An exposed hydrophobic surface with charged borders asks two things of a binder: cover the greasy middle closely, and give the polar rim partners that can stand in for water. The site considered here, on an HTH hxlR-type domain-containing protein, posed that problem. Its helices presented leucine, isoleucine, methionine and aromatic side chains, with lysine and arginine around the edges.

Target sequence: MQTDVNKERICPVAKTLSLIGGKWKGLLIYRLIDGKKRFNELQRMNPRISHRSLTLQLRELEASGLIKRTVYPVIPPKVEYELTELGQSMKPIIIAMYQWGRDYQDKESEGTASAKQTR

Starting minibinder, 70 residues: SEDDDDEEEEFFRHARAMAREFRRRVRENGGSPLAVASSGVEGLAAALAAKIVSDETGEPDDFVDLLLSQ

This is the structural model for those sequences.
Amino acid sequence: MQTDVNKERICPVAKTLSLIGGKWKGLLIYRLIDGKKRFNELQRMNPRISHRSLTLQLRELEASGLIKRTVYPVIPPKVEYELTELGQSMKPIIIAMYQWGRDYQDKESEGTASAKQTR
Amino acid sequence: SEDDDDEEEEFFRHARAMAREFRRRVRENGGSPLAVASSGVEGLAAALAAKIVSDETGEPDDFVDLLLSQ
């Protein structure tokens, strides 16, 4: 009955990679952390992604439940994208990836010098 | 080559550095990408970076493929 619900869980690692592991998806989530954005805003913030690819990435993120697309009934139509609660839960992973990469770079720039002490 | 362009390039540069570190840690951990990716937020972030780089380059990553088969 209810006892089998947990047996069909996907590994948390595999689920996370499948949800946000695309070339652009992590960066797009990063751009939405501080609030909703329109398509043109996201395009300007990510100049190397094509219009077609951005459209596809946003559709996939919406289908995965990570973002919400809101169409306002005005003329011309206004469309905004924002993180869902699930999308917000990915923030610690995205930030860790960015921060850890930065720390690794800083360590390489400082060279190999380290303080060592004998016991 | 404005501030936004630099930040986008920086994001991928950091992902590439983490992807290299992920692969190094997997080899040090007896070839177990799951052990590395499950070690905490940083391990998961490193695995994510490897996935991003694999998708960016189009090059398959056997450690990432193993994680996705879990």
């Amino acid at each position: 009955m209810q006892t089998d619900v947990n047996k069909e869980r996907i590994c948390p690692v595999a689920k996370t990679l499948s949800l946000i592991g695309g070339k652009w998806k992590g960066l797009l989530i990063y751009r939405l952390i501080d609030g909703k954005k329109r398509f043109n805003e996201l395009q300007r913030m990510n100049p190397r992604i094509s219009h077609r690819s951005l459209t596809l990435q946003l559709r996939e993120l919406e289908a995965s439940g990570l973002i919400k697309r809101t169409v306002y009934p005005v003329i011309p139509p206004k469309v905004e994208y924002e993180l869902t609660e699930l999308g917000q839960s990915m923030k610690p992973i995205i930030i860790a990836m960015y921060q850890w990469g930065r720390d690794y770079q800083d360590k390489e720039s400082e060279g190999t010098a380290s303080a060592k002490q004998t016991r | 080559s404005e501030d936004d362009d630099d930040e986008e390039e920086e994001f991928f540069r950091h992902a590439r550095a983490m992807a290299r570190e992920f692969r190094r840690r997997v080899r040090e951990n007896g070839g177990s990408p799951l052990a590395v990716a499950s070690s905490g937020v940083e391990g998961l972030a490193a695995a994510l970076a490897a996935k991003i780089v694999s998708d960016e380059t189009g090059e398959p990553d056997d450690f990432v493929d193993l994680l996705l088969s879990q």

The binder met the target mainly through its first and third helices. Each candidate carried one or two replacements and was compared with the parent, the best design up to that point. All structures and binding changes described here were computed by a predictive model, not measured.

## Candidate 1: L44I/A47W

In the binder's third helix, L44 rested against target V13, T16 and I93, while A47 only grazed target L17. Replacing both was predicted to diminish binding sharply.

The model could no longer place the binder reliably. Isoleucine branches close to the backbone and tryptophan is far larger than alanine, so either could have spoiled the fit; the pair could not be separated.

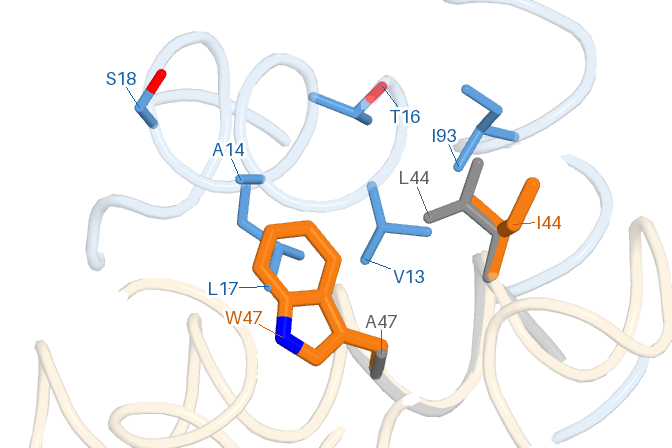
L44I/A47W overlaid on the parent's pose near target V13, T16, L17 and I93, with old side chains in gray, new ones in orange and target residues in blue. Here and below, any dashes link polar atoms that lie close in one sampled model; the text goes by what most predictions agree on, which may be fewer bonds.

## Candidate 2: E8L

Binder E8, in the first helix, lay against target W24, N46 and R48, forming a salt bridge with R48 and a hydrogen bond to its backbone. With leucine there, predicted affinity was much lower.

No dependable arrangement of the complex emerged. Leucine can neither pair with a charge nor accept a hydrogen bond through its side chain, which probably left this polar edge without a partner.

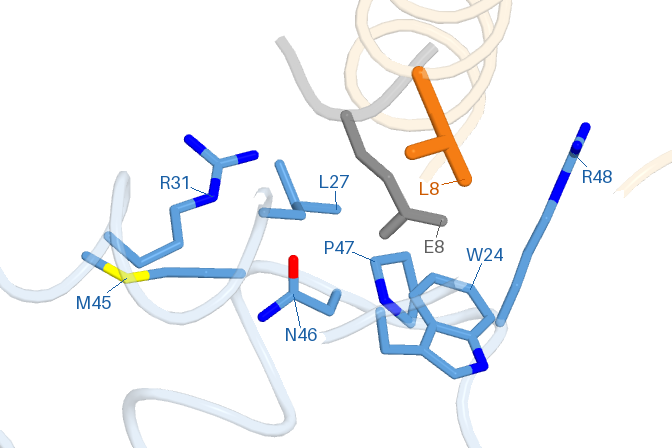
E8L beside target W24, N46 and R48.

## Candidate 3: E56F

Binder E56, in the third helix, leaned on target K23. Phenylalanine left predicted binding essentially unchanged, and the parent was kept.

The ring also lay against K23, though elsewhere the salt bridge between binder E8 and target R48 dropped out. Contact with lysine's hydrocarbon stem apparently did not require an acid.

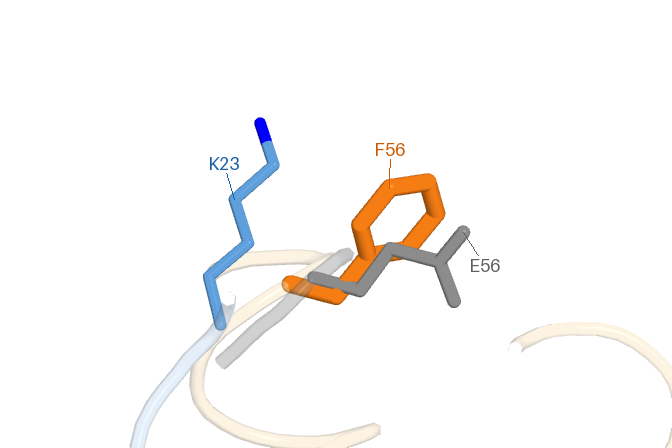
E56F next to target K23.

## Candidate 4: I52F

One turn earlier, binder I52 touched target M97, in the hydrophobic middle of the site. The phenylalanine variant was predicted to bind far worse.

Its position on the target became uncertain. Both side chains are nonpolar, so shape was the likely problem: a broad, rigid ring may not fit where isoleucine did.

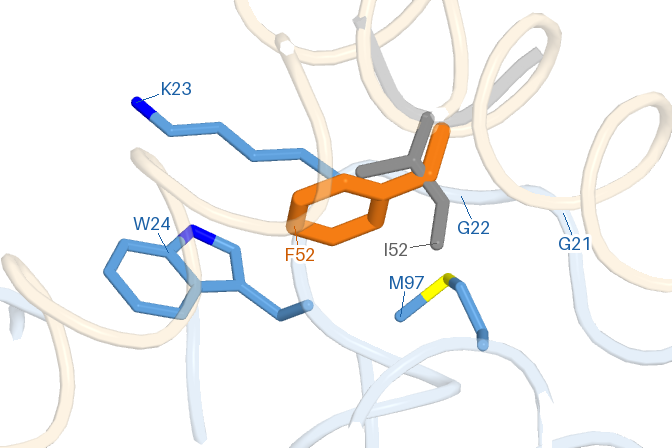
I52F overlaid on the parent's pose, with target K23, W24 and M97.

## Candidate 5: A49Y

Binder A49 also met target M97, using just a methyl group. Tyrosine was predicted to destabilize the complex severely.

The model found no convincing docking. An alanine already touching the target suggests little spare room, and a phenol ring would probably have forced the helices apart.

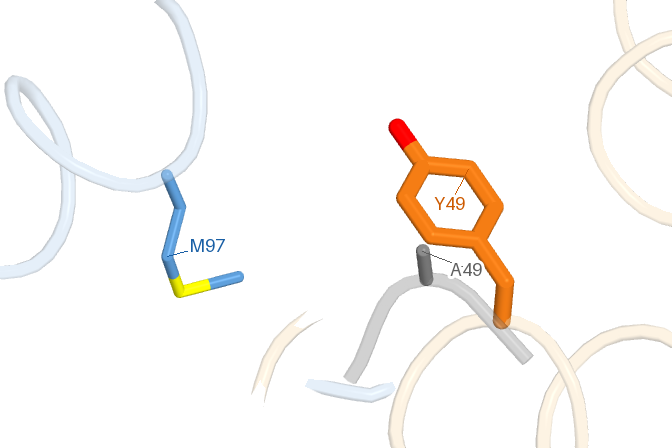
A49Y near target M97.

## Candidate 6: R20I

Binder R20, in the first helix, had no consistent contact with the target. Isoleucine was predicted to boost binding greatly, and this candidate became the parent.

I20 made no lasting contact either, while binder L48 shifted from target M97 to I93. These contacts did not explain the gain. An indirect effect on the binder's own packing was possible.

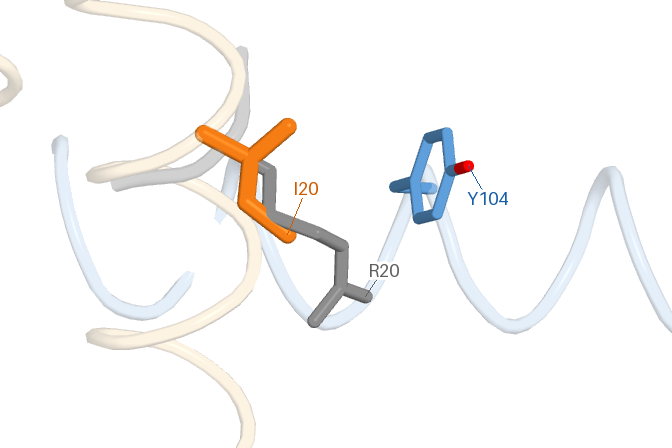
R20I with target Y104.

## Candidate 7: F12L/V41P

Binder F12 lay across target K23, W24 and L27, and binder V41, in the third helix, touched target P92. Predicted affinity for the double replacement was far lower.

No trustworthy complex was obtained. Leucine offers less flat surface than phenylalanine, and proline can disturb a helix, but this candidate alone could not say which mattered.

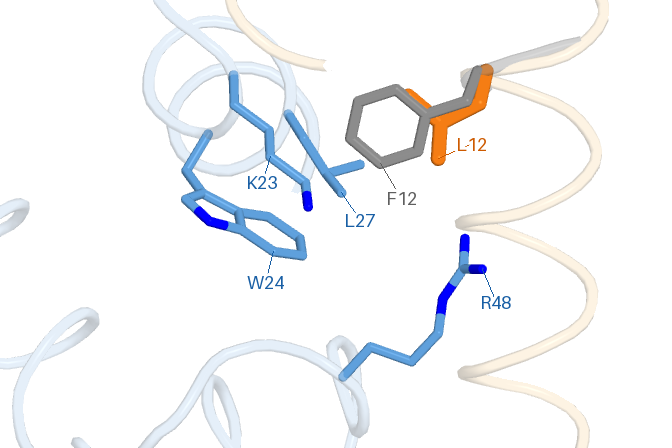
F12L overlaid on the parent's pose among target K23, W24, L27 and R48.

## Candidate 8: V41P

Here only binder V41, the neighbor of target P92, was replaced. Proline by itself was predicted to diminish binding drastically.

Again the binder had no well-defined placement. Proline lacks a backbone NH and restricts the chain, so it may have distorted the early part of the third helix. It was sufficient to account for the previous result, leaving the effect of F12L unknown.

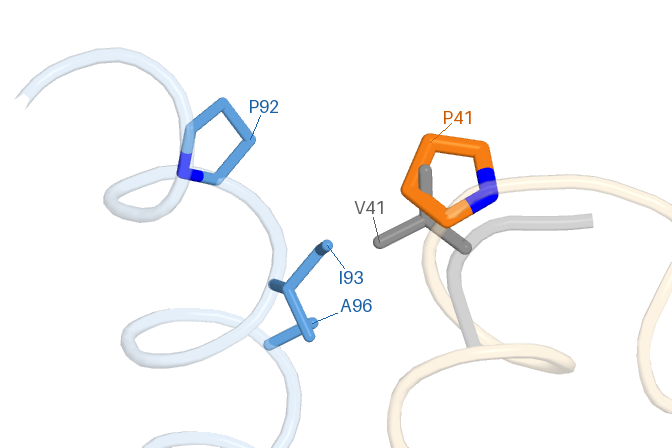
V41P near target P92, I93 and A96.

## Candidate 9: E8L

This replacement came up again, now in the parent carrying I20, where binder E8 touched target W24, L27, N46 and R48 and retained its salt bridge. The candidate was predicted to bind much worse.

This time the model did yield a pose. L8 reached W24, L27 and R48, but the salt bridge and N46 contact were gone, and binder F11, F12 and A15 lost some packing. Across both backgrounds, hydrophobic contact seemed a poor substitute for the carboxylate.

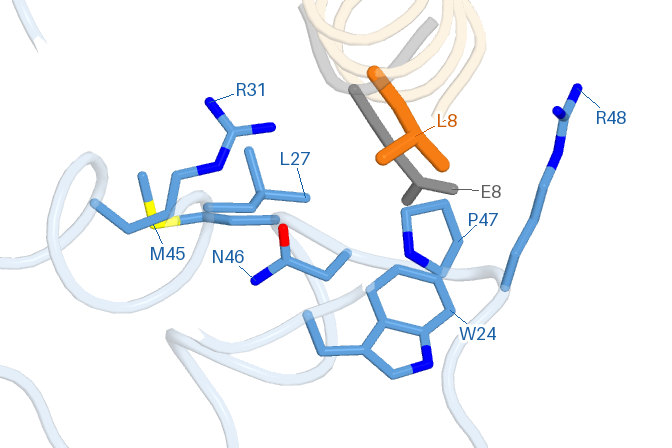
E8L with target W24, L27, N46 and R48.

## Candidate 10: H14Y

Binder H14, in the first helix, sat against target Y98, G101 and R102. Tyrosine was predicted to stabilize the complex and was carried forward.

Y14 kept those neighbors and added target Q105, while binder F11 traded target Y30 for Y98. Glycine leaves an open patch on a helix, and the larger ring plausibly covered the area around G101 more fully.

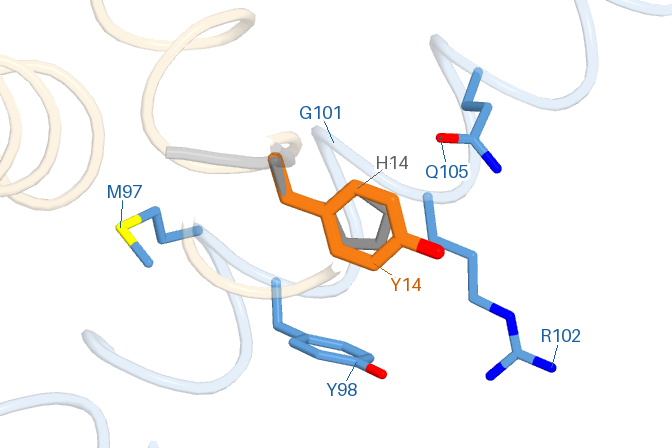
H14Y against target Y98, G101, R102 and Q105.

## Candidate 11: E10R/A17L

On the same helix, binder E10 brushed target Y98 and binder A17 touched target Y104. With both replaced, predicted affinity was higher, and the pair entered the parent.

R10 still made only glancing contact, whereas binder L17 reached target G101 as well as Y104. Binder E7 gained hydrogen bonds to target Y30 and Y98 but lost its salt bridge with R31. Leucine filling space beside the glycine was an appealing explanation, though neither replacement was tested alone.

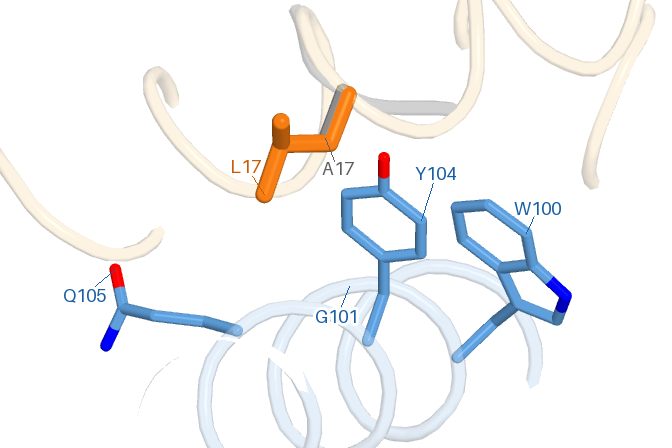
A17L beside target W100, G101, Y104 and Q105.

## Candidate 12: D5E

Near the binder's N-terminus, D5 had no persistent target partner in this parent. Lengthening it to glutamate made no appreciable difference to predicted binding, so it was not adopted.

E5 reached target P47, while binder L17 lost touch with target G101. A small contact at the exposed rim apparently counted for little.

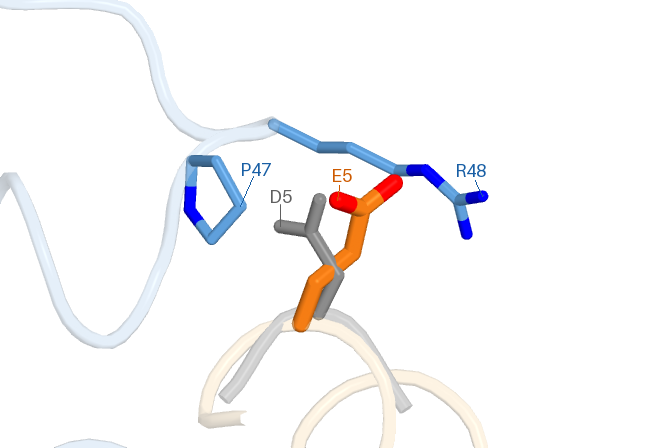
D5E near target P47 and R48.

## Candidate 13: R13M

Binder R13 donated a hydrogen bond to target Q105. The methionine variant was predicted to bind about as well, and R13 stayed.

M13 rested against Q105 instead. A hydrogen bond at the edge competes with water, which may be why simple packing could replace it.

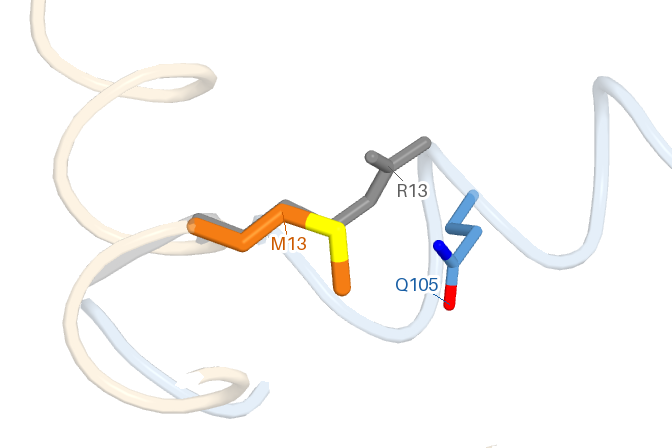
R13M alongside target Q105.

## Candidate 14: A15L

Binder A15 faced target M97 from the first helix. Leucine was predicted to destabilize the complex substantially.

L15 still touched M97, but binder E7 lost its hold on target Y30, and gains elsewhere, including a salt bridge from E7 to target R31, did not compensate. The extra bulk probably shifted the helix on an already close-fitting surface.

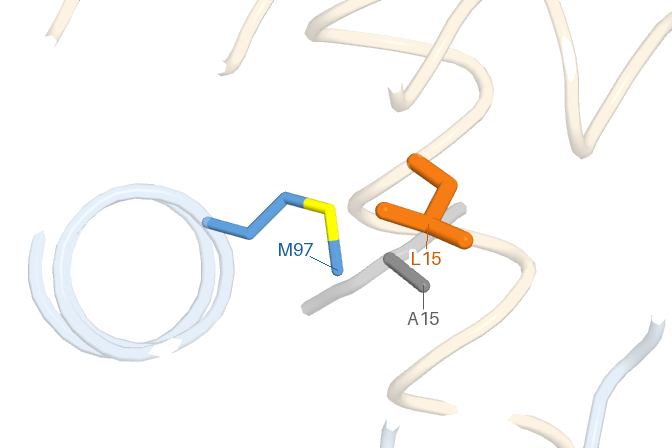
A15L facing target M97.

## Candidate 15: D55Y/L67Q

Binder D55 hydrogen-bonded to the backbone of target G22, and L67, in the binder's fourth helix, covered target V13 and L17. Together the replacements were predicted to diminish binding.

Y55 lay against target G22 and K23 without the hydrogen bond, and Q67 no longer engaged the target. Losing a polar link or putting an amide by a greasy patch could each have contributed.

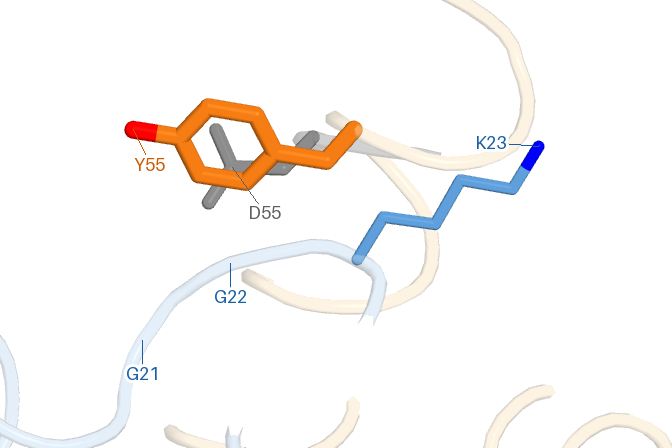
D55Y by target G21, G22 and K23.

## Candidate 16: F12Y

This replacement added a hydroxyl to binder F12, the ring spanning target K23, W24 and L27. Predicted affinity held roughly level, and the parent remained.

Y12 formed a hydrogen bond to the K23 backbone and kept L27, but no longer packed against K23 or W24. The new bond may simply have offset the lost packing.

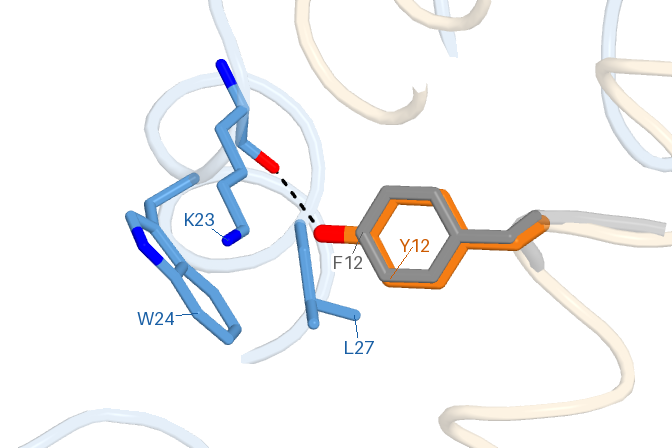
F12Y among target K23, W24 and L27.

## Candidate 17: E9R

Binder E9 formed a salt bridge with target R48. Reversing its charge left predicted binding much the same, and the replacement was not kept.

R9 lay against R48 despite their like charges, while binder D5 picked up a salt bridge to that arginine. Neighboring acids seemed able to cover for E9.

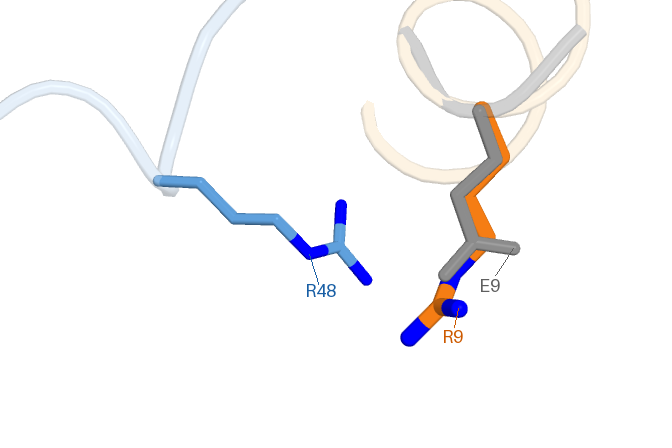
E9R next to target R48.

## The resulting design

The best design overall was candidate 11, carrying E10R/H14Y/A17L/R20I. It had a confidently modelled interface and was predicted to bind far better than the starting sequence.

Final sequence: SEDDDDEEERFFRYARLMAIEFRRRVRENGGSPLAVASSGVEGLAAALAAKIVSDETGEPDDFVDLLLSQ

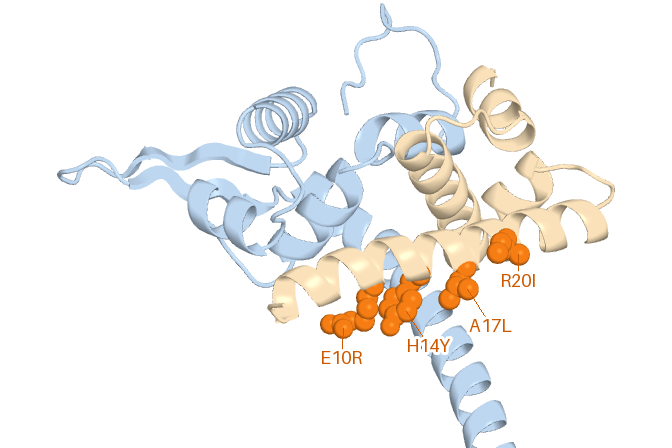
The whole final complex, with the target in pale blue, the binder in pale orange and side chains that differ from the start as orange spheres.

## What this target wants

The predictions favored a close, nonpolar fit around target M97: small side chains at binder positions 15 and 49, and isoleucine over phenylalanine at 52. Binder F11, M18, L44, L48 and L67 supplied much of the surrounding hydrophobic contact, although none was varied alone. Either phenylalanine or tyrosine served at binder position 12.

Larger side chains found room near target G101, with tyrosine favored at binder position 14 and leucine at 17, the latter only in company with R10. Isoleucine at binder position 20 gave the largest predicted gain, without an evident direct contact.

At the rim, the predictions favored keeping glutamate at binder position 8, facing target R48, while binder positions 5, 9, 13 and 56 tolerated the replacements tried. They argued against removing that acid, adding bulk around target M97, putting proline at binder position 41, and making either paired change L44I/A47W or D55Y/L67Q.